The target is a DUF465 domain-containing protein from Acidobacteriota.

Target sequence: MPESANGPDSGFRPLDKHAMDMSTADPVRDELLRTSQQFRDLVNQHAEHEKRLSELQHLSFPSDEEQNEETVLKRQKLAIKDEIYAMMHHAQAGH

Starting nanobody, numbered sequentially along its chain: QVQLVESGGGSVQAGGSLRLSCAASGYTYSTFAMAWFRQAPGKGDERVAVIYRFSGGTNYADSVKGRFTISQDNAKNTVYLQMNSLKPEDTALYYCASLRPTLGVLVIDNWGQGTQVTVSS

Co-folded model of the target and the binder:
Amino acid sequence: MPESANGPDSGFRPLDKHAMDMSTADPVRDELLRTSQQFRDLVNQHAEHEKRLSELQHLSFPSDEEQNEETVLKRQKLAIKDEIYAMMHHAQAGH
Amino acid sequence: QVQLVESGGGSVQAGGSLRLSCAASGYTYSTFAMAWFRQAPGKGDERVAVIYRFSGGTNYADSVKGRFTISQDNAKNTVYLQMNSLKPEDTALYYCASLRPTLGVLVIDNWGQGTQVTVSS
Repeated sequence: MPESANGPDSGFRPLDKHAMDMSTADPVRDELLRTSQQFRDLVNQHAEHEKRLSELQHLSFPSDEEQNEETVLKRQKLAIKDEIYAMMHHAQAGH
Repeated sequence: QVQLVESGGGSVQAGGSLRLSCAASGYTYSTFAMAWFRQAPGKGDERVAVIYRFSGGTNYADSVKGRFTISQDNAKNTVYLQMNSLKPEDTALYYCASLRPTLGVLVIDNWGQGTQVTVSS
């Protein structure tokens, strides 16, 4: 089985106002959703992390494993969002 | 350990429909995605559809969009593939897999043995 790896380091600055809102209508995002299986996988993985985090955050007495899972998922969610915005920025800059 | 068992394959004429099931036993609990793959003679494996267990998000290969639907019943630990408007090129061994979602890459944890689908013209 191949091991997973992140794409190349973008160097792109990810932060802007309201950059975290992935549901906002955006023609570049809509085009990537239509044409890129990779982009759809990233968007789906972000949503999956959001849902699992919601469940973990509702636990009354989380185990050490569940607390560690929450920490890992928060970091992964942020990295996924950064990659989503990097792809959108490259698509905008390409035209 | 984790076992995935497919069912629902068979022979059908072009234009027909089939519904595949993938039952999970052991521990395949809901932190992963599930996918259907197919292997046709003379071709490599193709990822047909993915469903994410918690969010319900889906992703389809272009070759099956609009004809196939992946779904899940988490109470039964079962994933389904509804295949409509079947074509002879859909003839393949169909198998399900459990996937771990990662940063832009899905890693396969387990595979089933598969169920044959044959579509005659």

Every structure and outcome here is a computed prediction, plausible perhaps, but not measured.

Is the nanobody predicted to bind more tightly after swapping threonine 31 to tyrosine, phenylalanine 54 to histidine, serine 55 to glutamate and valine 107 to threonine? No; predicted binding is far weaker. In the starting CDR2 loop, Phe54 lies against target Glu48, Lys51 and Arg52, while Ser55 hydrogen bonds to that same glutamate. The other two positions make no steady contact. A new negative charge beside target Glu48 may be repelled, but the design has no reliable pose to confirm this.

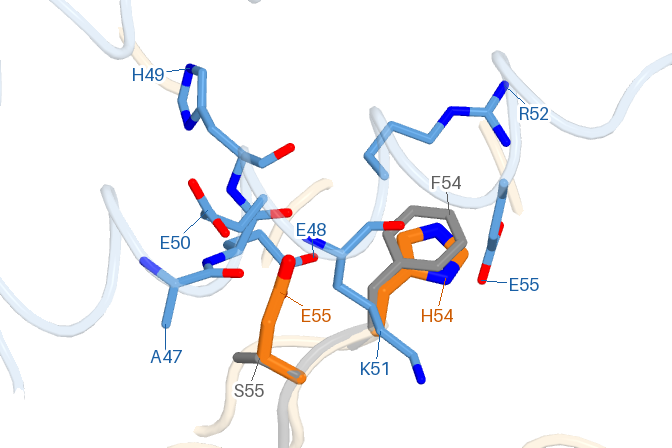
Serine 55 to glutamate and phenylalanine 54 to histidine are overlaid on the earlier pose near target Glu48, Lys51 and Arg52, with old side chains gray, new ones orange and target residues blue. In every panel, a dashed line is a polar contact in that particular model; the text counts only contacts that most of the models share.

Would swapping serine 55 to valine and isoleucine 108 to glutamate be expected to make the starting nanobody a weaker binder? Yes, a much weaker one, with no dependable placement on the target. Valine has no hydroxyl to offer target Glu48, and its branched side chain may fit poorly beside target Ala47. Binder Ile108, in CDR3, has no lasting contact to lose, though a charge there could affect the loop.

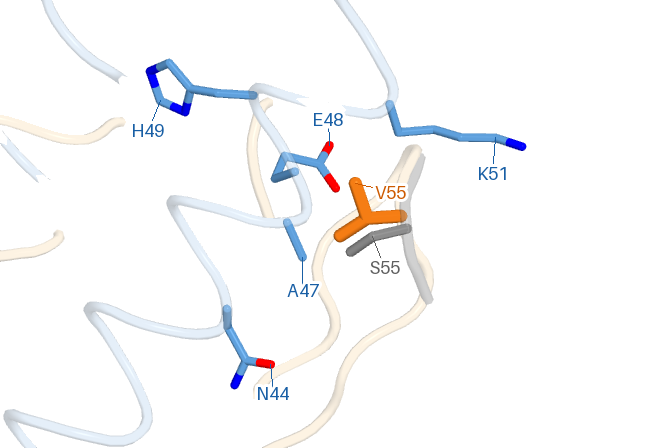
Serine 55 to valine is overlaid on the earlier pose beside target Ala47 and Glu48.

Does changing serine 55 to glycine, leucine 103 to tyrosine and valine 107 to threonine leave predicted affinity intact? No, it drops sharply. Leu103 in CDR3 originally rests on target Gln76, Ala79 and Ile80, a largely nonpolar patch that may not suit a bigger, more polar tyrosine. Glycine also removes the binder's Ser55 hydroxyl. The new pose is too uncertain to separate these possibilities.

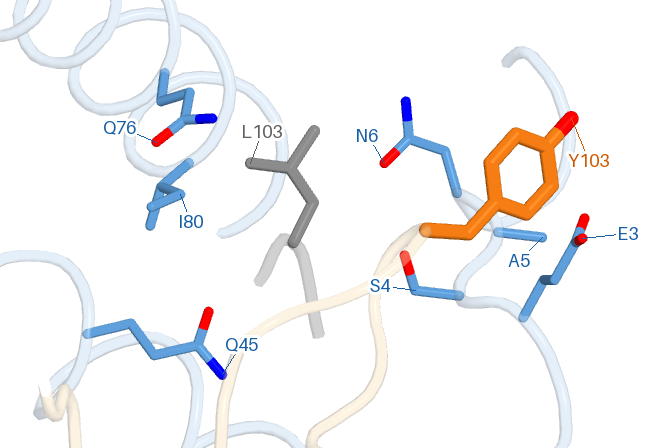
Leucine 103 to tyrosine is placed on the earlier pose near target Gln45, Gln76 and Ile80.

Does swapping leucine 103 to phenylalanine and valine 107 to arginine strengthen or weaken the modelled complex? It weakens it greatly, and no convincing pose emerges. Phenylalanine is hydrophobic like leucine, but its rigid ring may sit badly against target Ala79 and Ile80. Alternatively, the long, charged arginine may disturb CDR3.

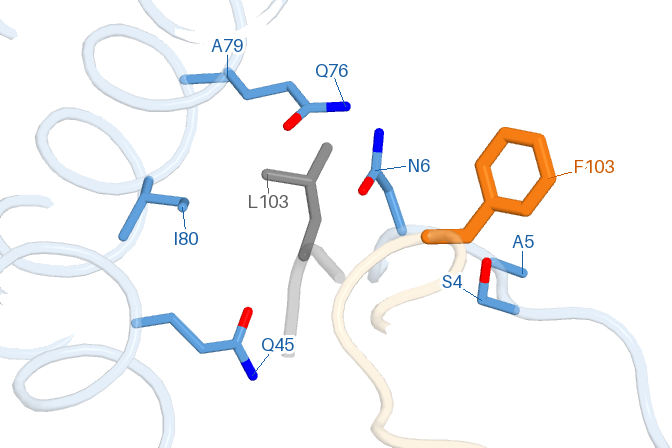
Leucine 103 to phenylalanine is overlaid on the earlier pose near target Gln76, Ala79 and Ile80.

Does the design lose predicted affinity with serine 55 to arginine, glycine 57 to methionine, threonine 58 to tyrosine and isoleucine 108 to valine? Yes, a great deal. In the starting binder, Gly57 grazes target Asn44, and Thr58 forms a backbone hydrogen bond with it. Three larger side chains may crowd CDR2 against the target helix, although their placement is unresolved.

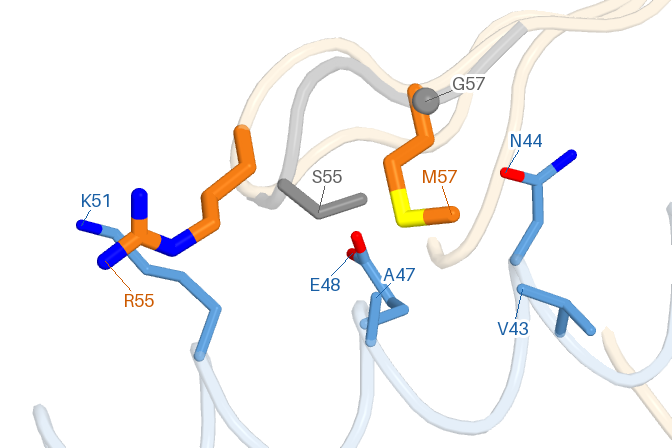
Serine 55 to arginine and glycine 57 to methionine are laid on the earlier pose near target Asn44, Ala47 and Glu48.

Is a design with tyrosine 52 to tryptophan, arginine 53 to leucine, serine 55 to asparagine and leucine 106 to tyrosine a weaker or stronger partner? Far weaker, the prediction suggests. Binder Tyr52 normally nestles against target Asn44, Gln45 and Glu48, with binder Leu106 also meeting Gln45 and binder Arg53 just brushing Glu48. Bigger rings may overfill this space, but there is no trustworthy new pose to check.

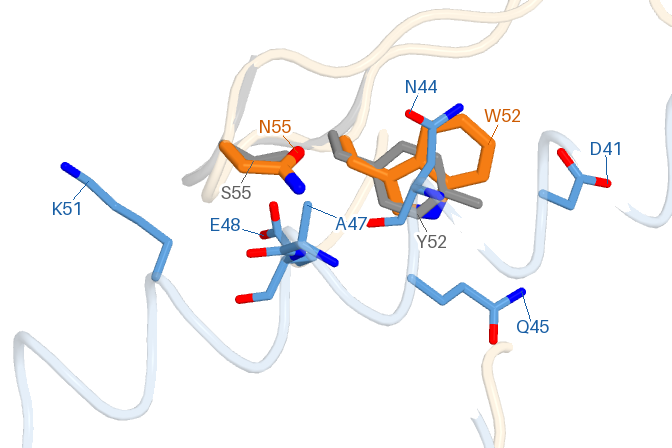
Tyrosine 52 to tryptophan and serine 55 to asparagine are overlaid on the earlier pose near target Asn44, Gln45 and Glu48.

With phenylalanine 54 to tyrosine and glycine 57 to isoleucine, is the nanobody predicted to bind more tightly than the starting design? Yes, it is. Binder Tyr54 keeps the packing against target Glu48, Lys51 and Arg52, along with the backbone hydrogen bond to Glu48. Binder Ile57 now rests on target Asn44, which glycine hardly reaches. Nearby, binder Thr58 and Asn59 give up hydrogen bonds to target Asn44 and Arg40, respectively. Fuller packing plausibly outweighs those losses, though neither swap is tested alone. Both are carried forward in the best design so far.

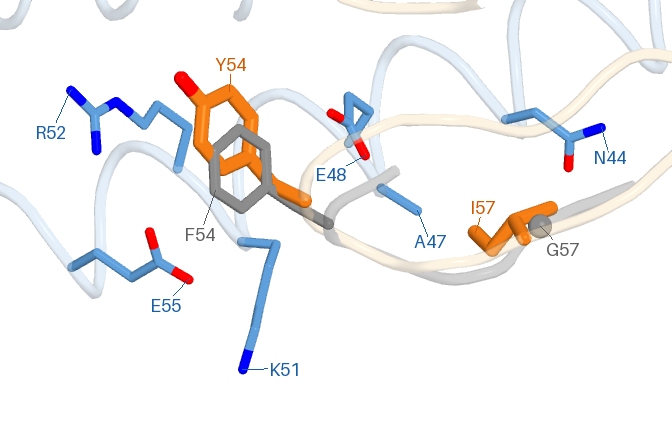
Phenylalanine 54 to tyrosine and glycine 57 to isoleucine appear with target Asn44, Glu48, Lys51 and Arg52.

Might serine 55 to asparagine, threonine 102 to tyrosine and leucine 103 to valine make this updated design a weaker binder? Yes, far weaker in the prediction. Binder Ser55 sits against target Glu48 and Lys51, where asparagine, though polar, may be too long to reproduce its hydrogen bonding. In CDR3, Thr102 only skims target Gln45, and shortening Leu103 could loosen its contact with target Ala79 and Ile80. The new arrangement remains uncertain.

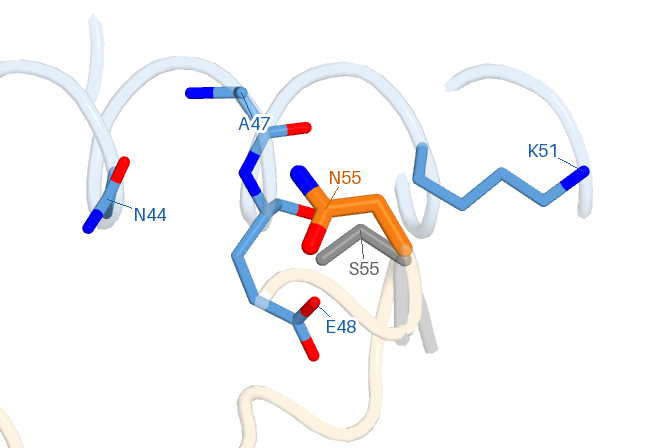
Serine 55 to asparagine is placed on the earlier pose beside target Glu48 and Lys51.

Is predicted affinity intact after serine 55 to tyrosine, isoleucine 57 to leucine, threonine 102 to asparagine and leucine 103 to tyrosine? No, it falls steeply, and the binder finds no reliable position. A large ring replaces the small serine beside target Glu48, while leucine reshapes the side chain facing target Asn44. Every replacement of binder Ser55 so far accompanies a large setback, suggesting a tight site, but each comes with other swaps.

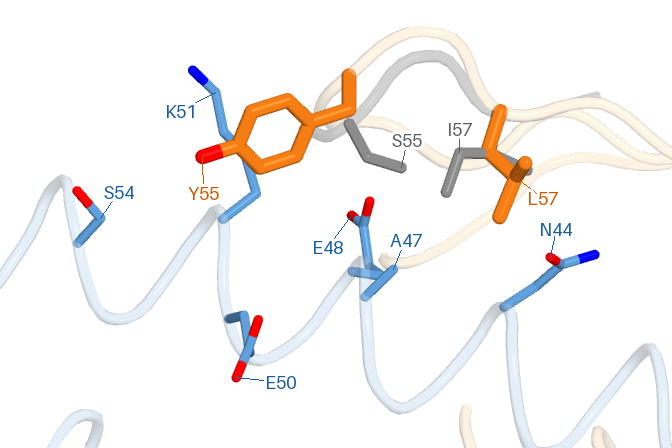
Serine 55 to tyrosine and isoleucine 57 to leucine are overlaid on the earlier pose near target Asn44, Glu48 and Lys51.

Do tyrosine 54 to glutamine and isoleucine 57 to glycine strengthen or weaken the computed complex? They weaken it severely. Binder Gln54 retains the backbone hydrogen bond and packing with target Glu48 but no longer covers target Lys51 and Arg52. Binder Gly57 gives up the packing on target Asn44. The earlier hydrogen bonds from binder Thr58 and Asn59 return without rescuing the design, which suggests that side-chain packing matters more here.

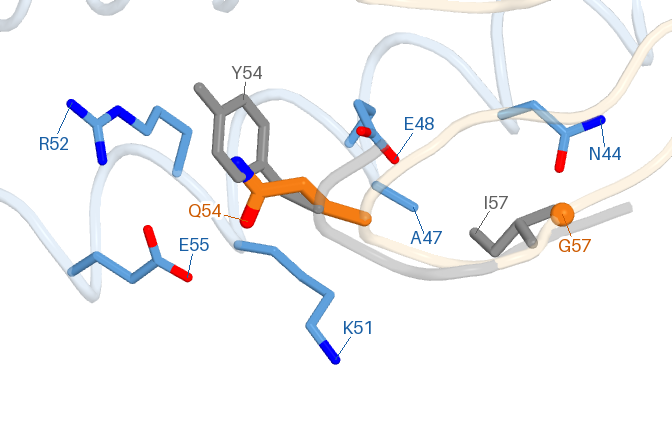
Tyrosine 54 to glutamine and isoleucine 57 to glycine appear with target Asn44, Glu48, Lys51 and Arg52.

Does the binder lose predicted affinity with tyrosine 29 to aspartate, phenylalanine 32 to leucine, tyrosine 52 to aspartate and arginine 53 to methionine? Yes, the loss is large. In the best design so far, CDR1 places Tyr29 against target Glu65 and Phe32 against target Glu48 and His49. Binder Tyr52 and Arg53 also contact Glu48. Removing three rings and a positive charge while adding two negative charges probably suits this acidic surface poorly, though no clear pose results.

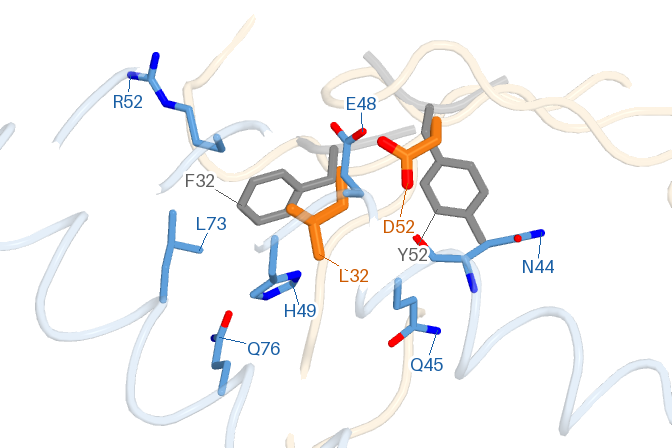
Tyrosine 52 to aspartate and phenylalanine 32 to leucine are laid on the earlier pose near target Gln45, Glu48 and His49.

Do tyrosine 52 to leucine and leucine 106 to valine make a weaker or stronger partner for the target? A much weaker one, as modelled. Both original residues lean on target Gln45, and smaller replacements may leave gaps, although the new contacts cannot be trusted. Since the design enlarging both positions also fares badly, the fit may depend on their particular shapes.

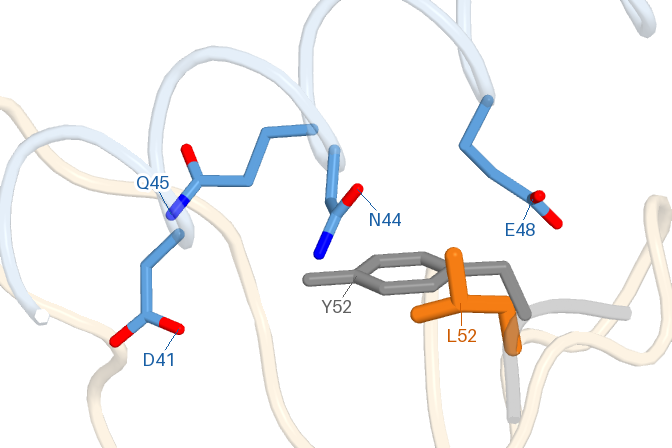
Tyrosine 52 to leucine appears with target Asn44, Gln45 and Glu48.

Is binding predicted to be tighter than in the best design so far with phenylalanine 32 to tyrosine, leucine 103 to glycine, isoleucine 108 to valine and aspartate 109 to alanine? Yes, it is tighter. Binder Tyr32 trades phenylalanine's contacts with target Glu48 and His49 for a hydrogen bond to target Glu69 and packing on target Leu73. A hydroxyl-bearing ring suits that pairing of carboxylate and nonpolar side chain, and may explain the gain. Binder positions 108 and 109 stay without steady contacts, though they could act indirectly. Binder Gly103 lets go of target Ala79 and Ile80, so that packing is apparently dispensable here. All four swaps are kept.

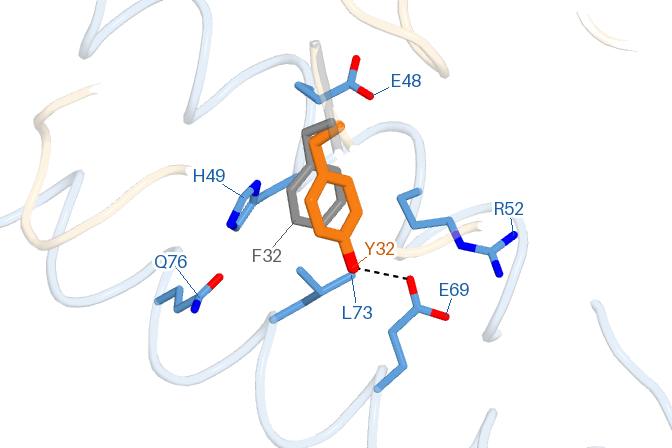
Phenylalanine 32 to tyrosine appears with target Glu48, His49, Glu69 and Leu73.

Would tyrosine 32 to arginine and isoleucine 57 to valine be expected to make this a weaker binder? Yes, by a wide margin. Binder Arg32 forms a salt bridge with target Glu69 and touches target Glu48, but the contact with target Leu73 disappears. Binder Val57 still meets target Asn44. Charge pairing seems unable to make up for losing the ring, trimming position 57, or both.

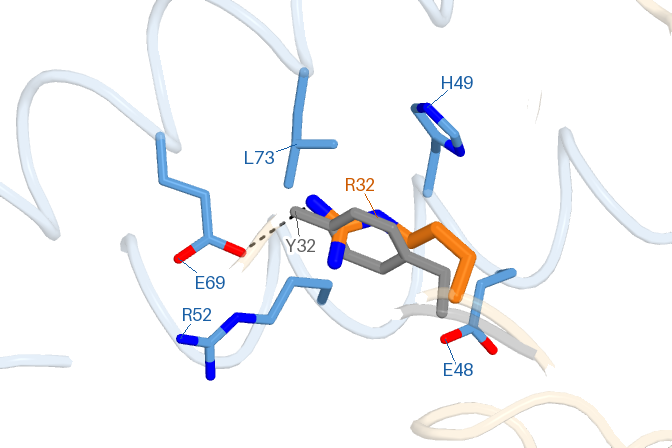
Tyrosine 32 to arginine is shown with target Glu48, Glu69 and Leu73.

Do tyrosine 29 to serine and threonine 102 to glycine leave predicted affinity intact? No, it drops, though less drastically than in the preceding design. Binder Tyr29 by now lies against target Glu69, and the short serine loses that contact. Binder position 102 has no steady partner before or after, so the missing ring is the likelier cause.

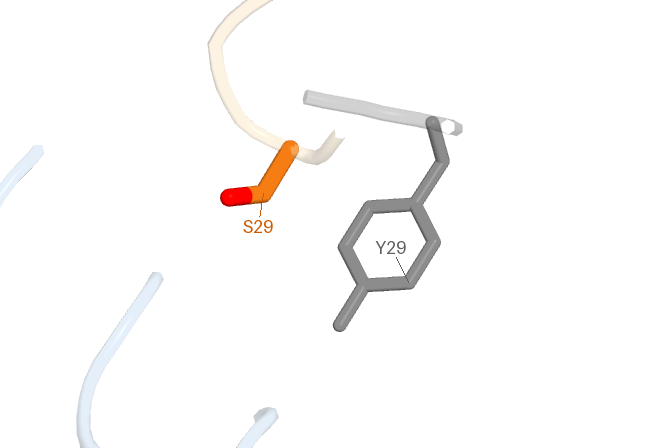
Tyrosine 29 to serine is shown with the old binder laid onto the new pose and no target residue near enough to draw.

Do threonine 31 to isoleucine, arginine 100 to proline and threonine 102 to glycine strengthen or weaken the modelled complex? They strengthen it. Binder Gly102 gains a backbone hydrogen bond to target His49, while positions 31 and 100 still make no lasting contact. In CDR1, Tyr29 adds packing on target Glu65 and a hydrogen bond to target Glu69, and Tyr32 reaches target Arg52. Rigid proline and flexible glycine may together reshape CDR3. The same glycine makes no such bond in the preceding design, so its value seems to depend on its company. All three swaps are carried forward.

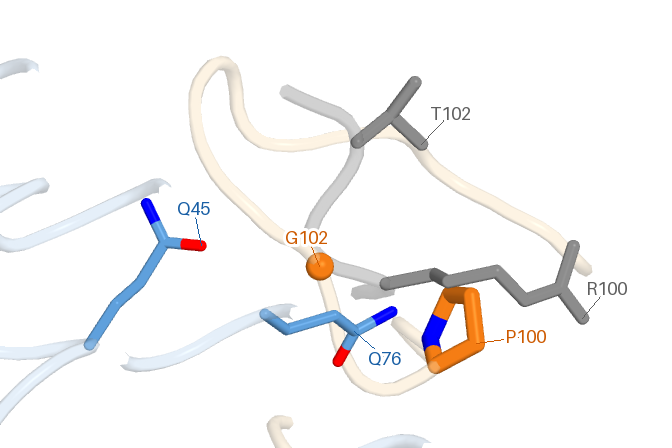
Threonine 102 to glycine and arginine 100 to proline appear with target Gln45 and Gln76.

Does a design with tyrosine 32 to lysine and tyrosine 54 to arginine lose predicted affinity? Yes, heavily, and no credible pose remains. Binder Tyr32 otherwise contacts target Arg52, Glu69 and Leu73, while binder Tyr54 spans target Glu48, Lys51 and Arg52. Flexible, positive side chains lack those broad rings and may be repelled by the target's lysine and arginine, despite the glutamates nearby.

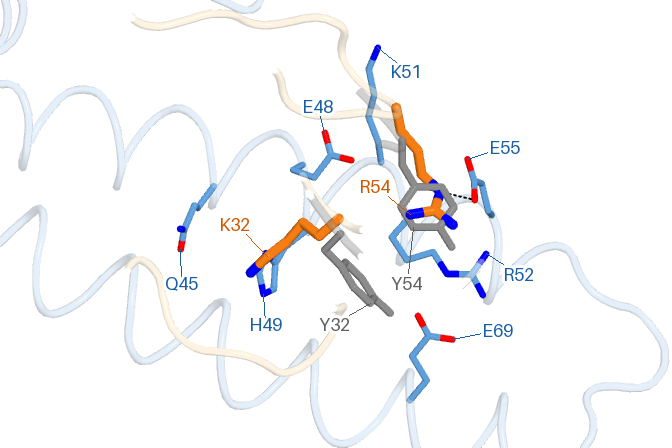
Tyrosine 54 to arginine and tyrosine 32 to lysine appear with target Glu48, Lys51, Arg52 and Glu69.

The best design overall carries Ile31, Tyr32, Tyr54, Ile57, Pro100, Gly102, Gly103, Val108 and Ala109, and is predicted to bind far better than the starting nanobody.

Final sequence: QVQLVESGGGSVQAGGSLRLSCAASGYTYSIYAMAWFRQAPGKGDERVAVIYRYSGITNYADSVKGRFTISQDNAKNTVYLQMNSLKPEDTALYYCASLPPGGGVLVVANWGQGTQVTVSS

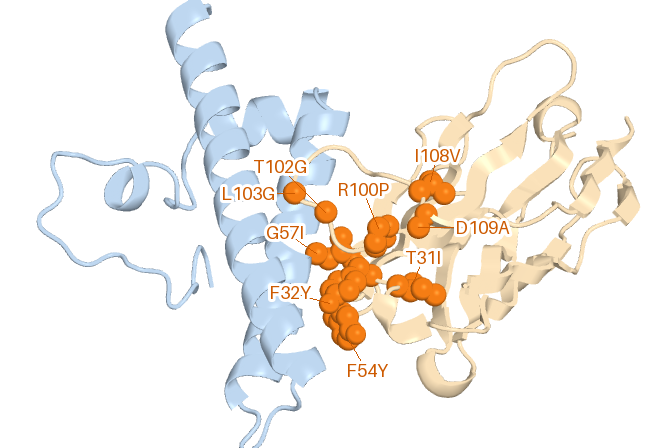
The whole final complex shows the target in pale blue, the binder in pale orange and the side chains that differ from the start as orange spheres.

Against this helical target, the predictions favor a CDR2 fitted closely around target Glu48, with backbone hydrogen bonds from binder positions 53 to 55. They favor tyrosine at 52, a six-membered aromatic ring at 54, a small hydroxyl-bearing serine at 55 and isoleucine at 57 against target Asn44. In CDR1, tyrosines at 29 and 32 combine packing with hydrogen bonds to target Glu69.

The favored CDR3 works largely through its backbone, with Pro101, Gly102 and Gly104 bonding to target Gln76, His49 and Gln45, respectively. Binder Leu106 adds packing on target Asp41 and Gln45, and framework Arg47 keeps a salt bridge with that aspartate.

The predictions discourage replacing binder Ser55, resizing positions 52 and 106, putting rings at 103, or trading the contacting aromatics for charged or smaller side chains. Because every design combines swaps, these preferences remain inferences about the individual positions.